Designing a minibinder against a nuclear transport factor 2 family protein

The target is a nuclear transport factor 2 family protein from Candidatus Cloacimonadota.

Target sequence: MKARIACTAAFILLLSINCWNPFAPQEGAVQEMNSISLKDPLNVLNRIALSYQNRDIDLYKSTFDSTNFVFIFDPKDEGLEEYLEQLGITNYSWGYTEEFLSTKSIFESMAEKNIVIIPVFSAGYEQQYGDTLIIIVRAYNFEPPVIEGEIIEGTVHFWVKKSSNGLWRIIRWYDFVR

Starting binder: MSEEEVEERMSRFRDELRSIVEEAREAYRREGKRGILEVIRRRFPGASGMFLLQIFLALLSLVEEEEEEERRRRRRR

Every structure and binding outcome described here is a computational prediction, not a measurement.

The first variant makes the swaps R34Y and L37M in binder helix 2. R34 forms a salt bridge with target E150 and a hydrogen bond to the E148 backbone, while L37 rests against target I147 and E150. Applied to the starting binder, the pair is predicted to disfavor binding. Y34 still bonds to target E148, but the salt bridge goes and M37 leaves I147. Either loss could be responsible, and the starting binder remains the working design.

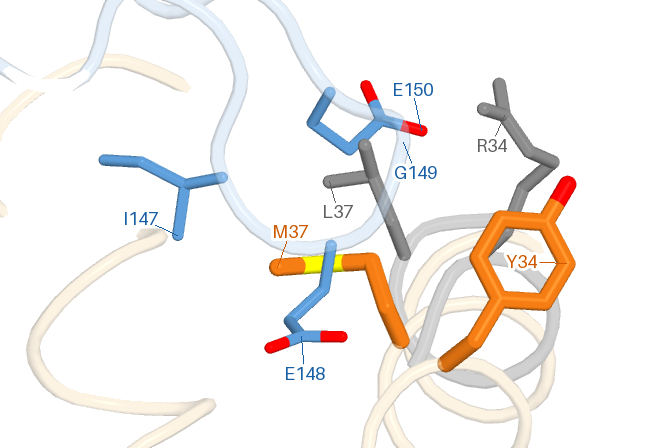
R34Y and L37M near target I147, E148 and E150, with old side chains gray, new ones orange and target residues blue. Throughout, dashed lines are the polar contacts of just the one model drawn; only those that persist from model to model count as bonds in the text.

The next variant combines M10W and L52F. Binder M10 touches target L101 and S102, and binder L52 touches target I152. This binder is expected to bind about as avidly as the working design, and neither swap is kept. F52 still meets target I152, while W10 finds no lasting contact, perhaps because its double ring fits poorly.

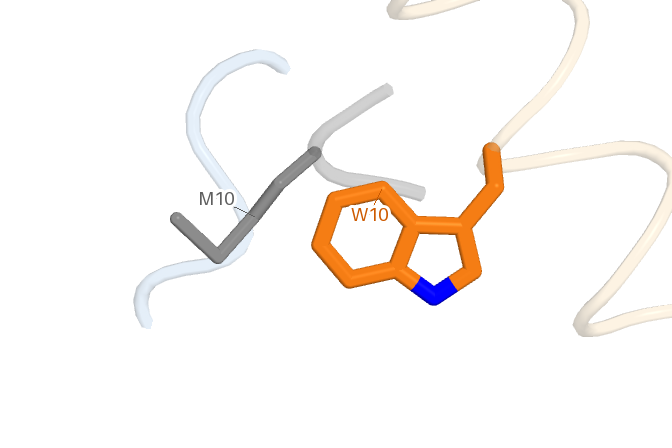
M10W, with the old binder laid onto the new pose and no target residue near enough to draw.

E4Y, F44I, G46M and G49K come together. E4 has no regular partner and F44 lies against target Y83. G46 grazes target D77 and V177, and G49 grazes target Y140, F142, I152, E153 and D175. Predicted affinity falls sharply, so all four are dropped. The binder cannot be placed reliably. Long side chains may not fit where the glycines sit, though no single swap can be blamed.

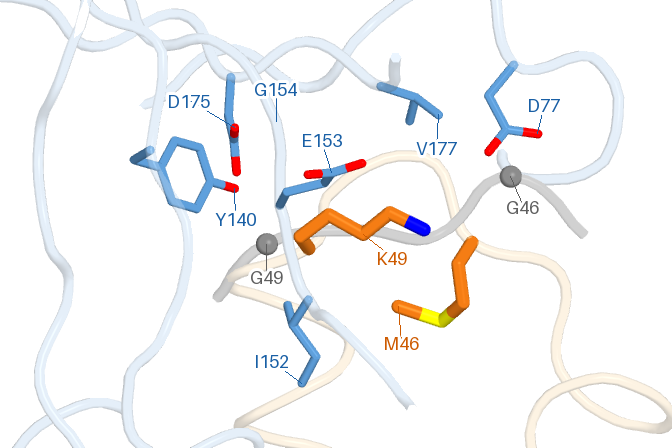
G49K and G46M among target D77, Y140, I152, E153, D175 and V177.

E64K reverses the charge of a helix 3 residue that forms a salt bridge with target K113. The swap disfavors binding in the prediction and is discarded. The pose becomes uncertain, plausibly because two repelling lysines replace an attractive pair.

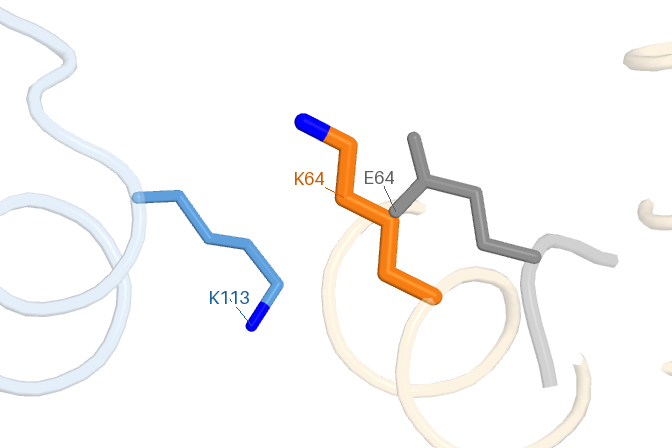
E64K beside target K113.

E4D shortens a helix 1 side chain that has no consistent contact with the target. The variant is expected to bind about as avidly as the working design, which stays. D4 also lacks a partner and keeps the same charge, which probably explains the tolerance.

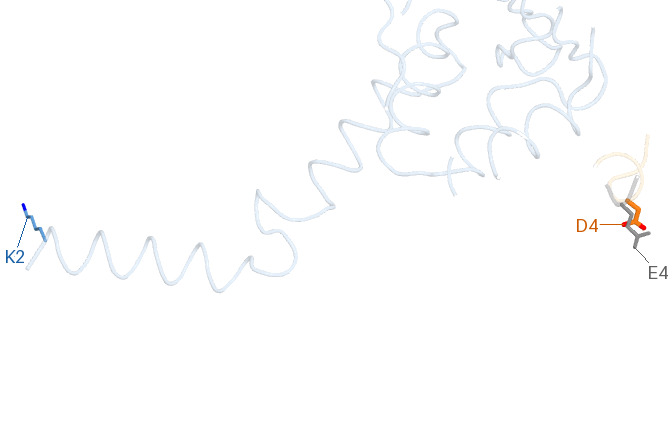
E4D with target K2.

L53N replaces a helix 3 leucine that sits against target F142 and V146. Computed affinity falls steeply, and the swap is left behind. No dependable pose emerges. A polar amide is probably costly to bury among these hydrophobic side chains.

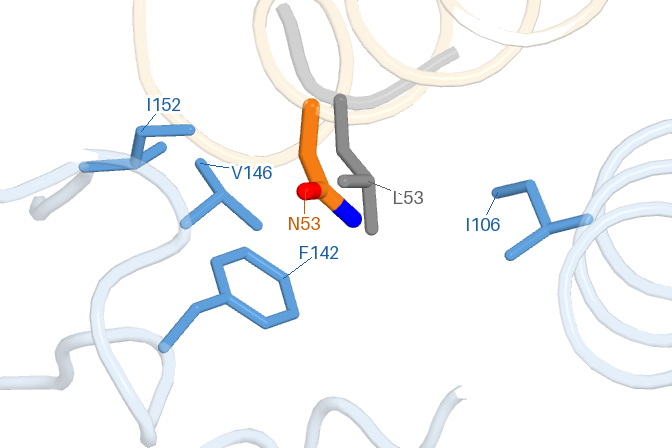
L53N among target I106, F142, V146 and I152.

R12M changes an arginine that only brushes target Q86. The swap is predicted to be roughly binding-neutral and is not adopted. M12 makes no persistent contact, suggesting that this position contributes little here.

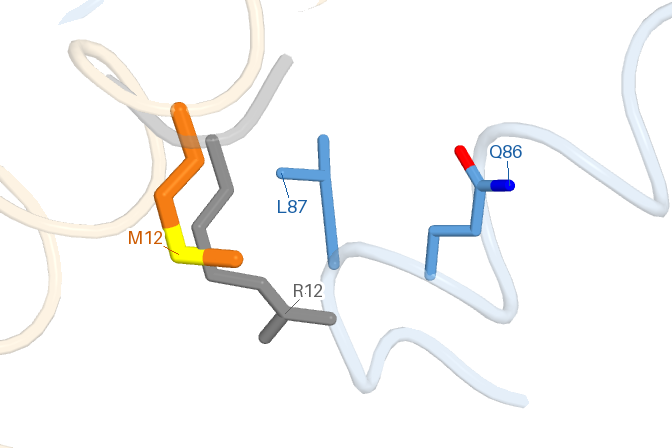
R12M near target Q86 and L87.

M10F alters the methionine lying on target L101 and S102. This binder is predicted to bind more avidly than the working design and takes its place. F10 keeps those neighbors and also reaches target W94 and E98. A single flat ring seems to fill a space that methionine underfills and the bulkier tryptophan does not settle into.

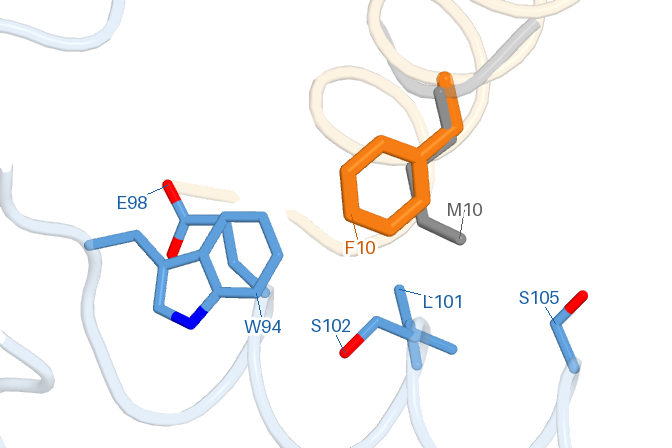
M10F with target W94, E98, L101, S102 and S105.

V6W and F10R follow. V6 contacts target T97, E98 and L101, and F10 contacts target W94, E98, L101 and S102. Modelled affinity falls, and the working design is unchanged. W6 leaves target T97 for S102, while R10 trades the ring's packing for a hydrogen bond to target S105. Lost nonpolar contact is a likely cause, although the bulk of W6 may contribute.

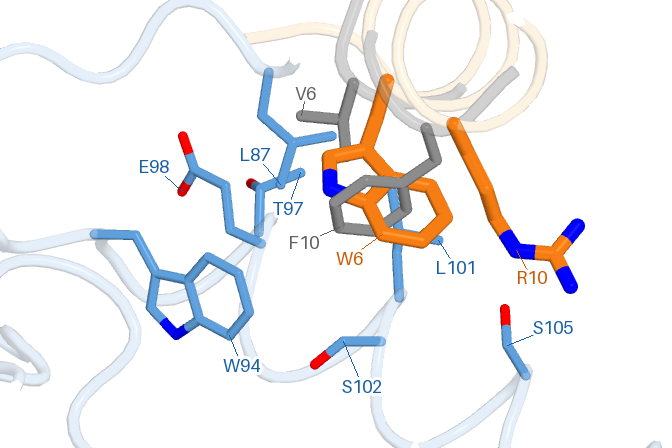
V6W and F10R by target W94, T97, E98, L101, S102 and S105.

Next are R9M and Q54F. R9 leans on target L87 and hydrogen-bonds to its backbone, while Q54 only skims target W94, S102 and I106. Together the swaps favor predicted binding, and both enter the working design. M9 nestles against target L87 and I89, and F54 covers target S102, S105 and I106. Added nonpolar packing probably outweighs the lost hydrogen bond, though the credit cannot be divided.

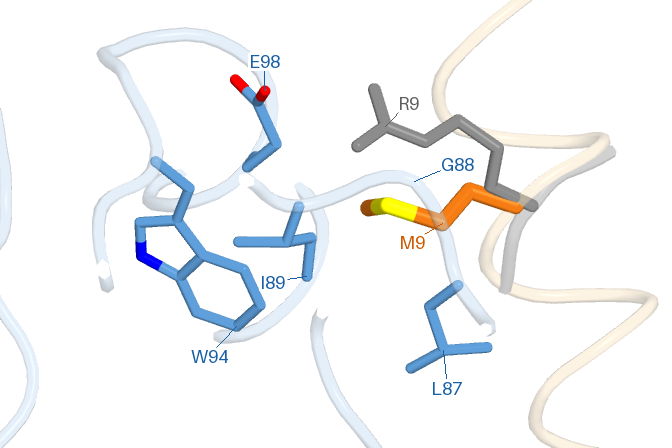
R9M near target L87, G88, I89, W94 and E98.

A47N is paired with F54H. A47 lightly touches target L80, and F54 lies across target S102, S105 and I106. The variant is expected to bind about as avidly as the working design and is set aside. N47 meets target V177 and forms a backbone hydrogen bond with D77, while H54 keeps target S102 and I106 but loses S105. Gains and losses may cancel.

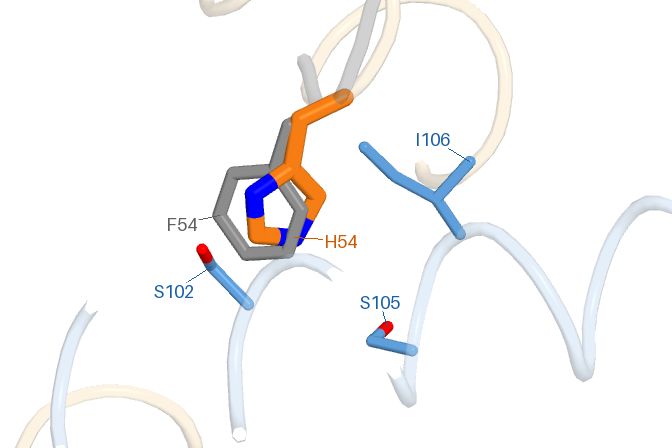
F54H against target S102, S105 and I106.

E16R and S48P change a helix 1 residue touching target Y83 and a loop residue touching target V177. Predicted affinity rises, and both swaps are carried forward. R16 hydrogen-bonds to target Q86, and P48 fits against target F71, F73 and D175. Binder P45 and A47 also gain backbone hydrogen bonds with target Y83. Proline may stiffen the loop while offering the aromatics a nonpolar ring, but its effect is not separated from that of R16.

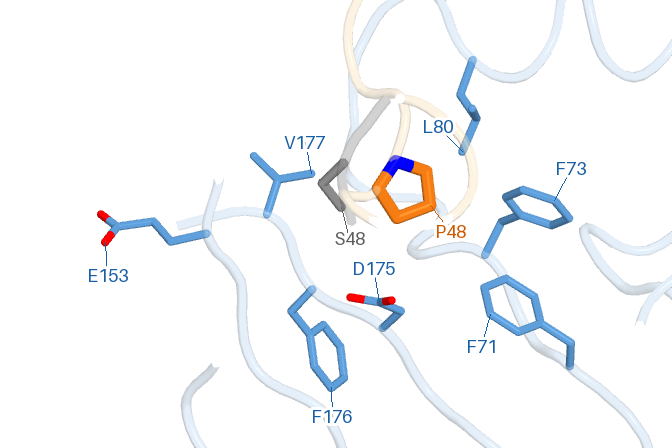
S48P with target F71, F73, L80, D175 and V177.

G49A, M50P, F51N and F54Y all lie in helix 3. G49 makes a backbone hydrogen bond with target Y140, and M50 contacts target P119, Y140, F142 and W173. F51 touches target F73, Y83 and W94, and F54 touches target S102, S105 and I106. The set favors binding in the model and joins the working design. A49 tucks against target Y140, F142, I152 and E153, and P50 retains F142 and W173. N51 hydrogen-bonds to target Y83 while still touching W94, and Y54 keeps the neighbors of F54. Compact residues may seat the start of the helix more snugly, and proline suits a helix's first turn, but no swap is tested alone.

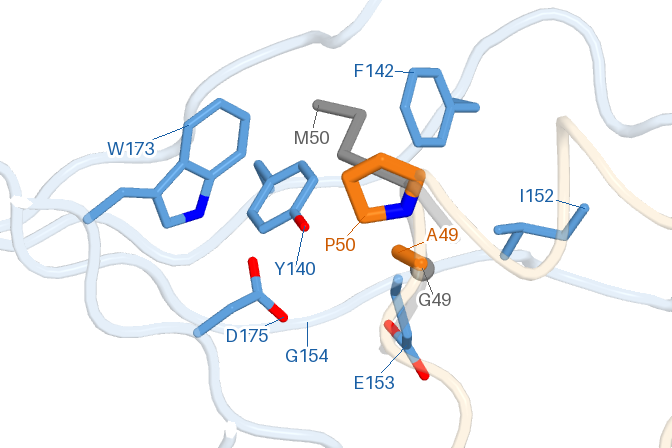
M50P and G49A among target Y140, F142, I152, E153, W173 and D175.

L53P replaces the leucine that now contacts target I106, I117 and F142. This binder is predicted to bind far less avidly than the working design and is dropped. P53 touches target F142 and I152 but not I106 or I117. Like asparagine, proline probably fails to supply leucine's hydrophobic bulk, and this far into the helix it may also distort the backbone.

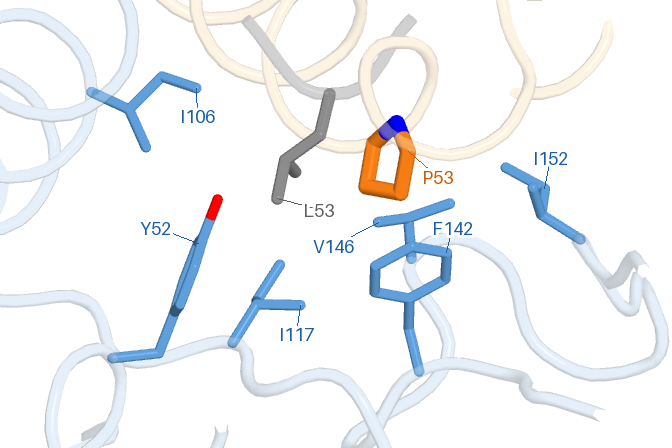
L53P among target I106, I117, F142, V146 and I152.

F13I comes with L57A. F13 spans target Y83, Q86 and L87, and L57 lies against target S109 and K113. Computed affinity falls a long way, and neither swap is retained. I13 holds only target L87, and A57 scarcely reaches target S109. Both smaller side chains probably leave gaps, with their separate costs unknown.

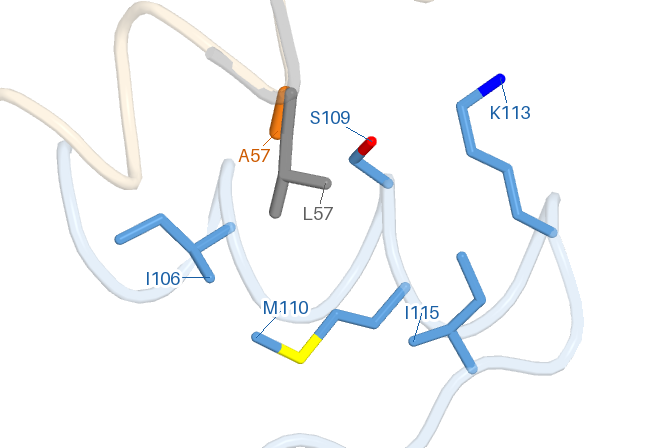
L57A near target I106, S109, M110 and K113.

M1L changes the binder's first residue, which just grazes target E98. The swap is essentially binding-neutral in the prediction and is not kept. L1 only brushes target T97 and E98, consistent with a loosely held chain end.

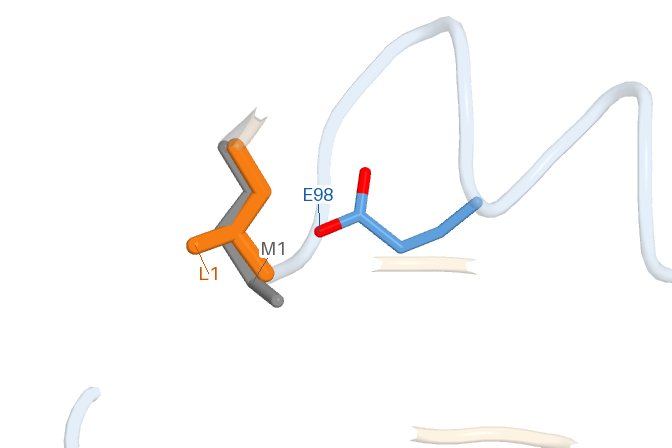
M1L beside target E98.

M1R puts a positive side chain in place of that same methionine by target E98. The variant is expected to bind about as avidly as the working design, which stands. R1 forms a salt bridge with target E98 and a hydrogen bond to the G88 backbone. These contacts do not account for the unchanged outcome, though such bonds may be worth little at a mobile terminus.

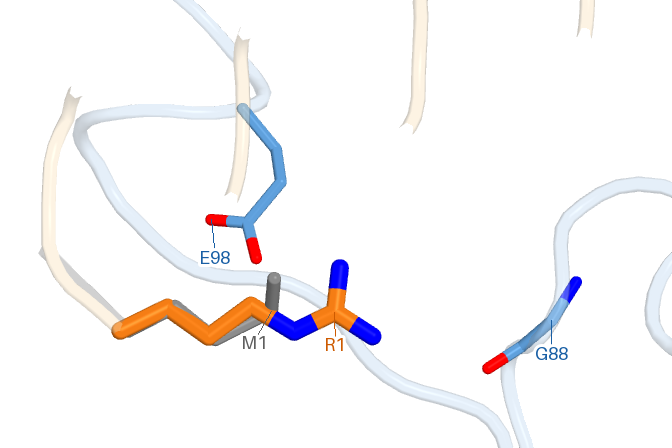
M1R with target G88 and E98.

The best design overall carries R9M, M10F, E16R, S48P, G49A, M50P, F51N and Q54Y, the last by way of phenylalanine. It is predicted to bind far better than the starting binder, with a confidently modelled interface.

Final binder: MSEEEVEEMFSRFRDRLRSIVEEAREAYRREGKRGILEVIRRRFPGAPAPNLLYIFLALLSLVEEEEEEERRRRRRR

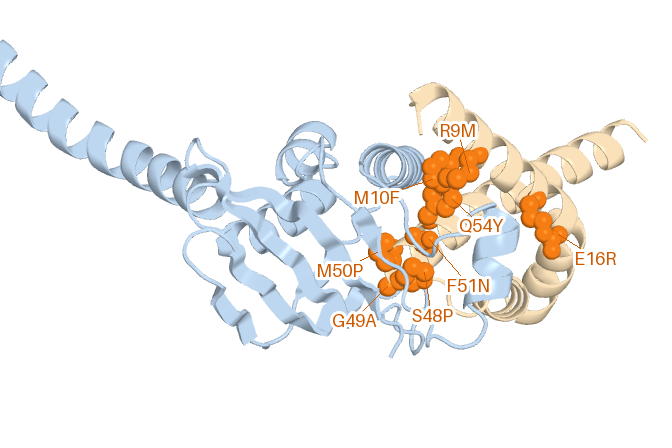
The final complex, with the target pale blue, the binder pale orange and side chains that differ from the start as orange spheres.

For this target, the predictions favor close-fitting hydrophobic side chains on binder helices 1 and 3. The clearest cases are phenylalanine at 10, against target W94 and L101, and leucine at 53, against target I106, I117 and F142. Evidence from combined swaps also supports keeping V6, F13 and L57, with methionine at 9 and an aromatic ring at 54. Where the loop enters helix 3, the favored run is the compact P48, A49 and P50 against the target's aromatic residues, followed by N51 bonding to target Y83.

Around that core, the predictions favor an acid at binder 64 opposite target K113. Less directly, they support R34 and L37 by target E150 and I147, and R16 by target Q86. Binder positions 1, 4 and 12 show little preference among the residues tried. The changes to avoid are asparagine or proline at 53, lysine at 64 and shrinking 13 and 57 together, and probably also arginine at 10 and long side chains at 46 and 49.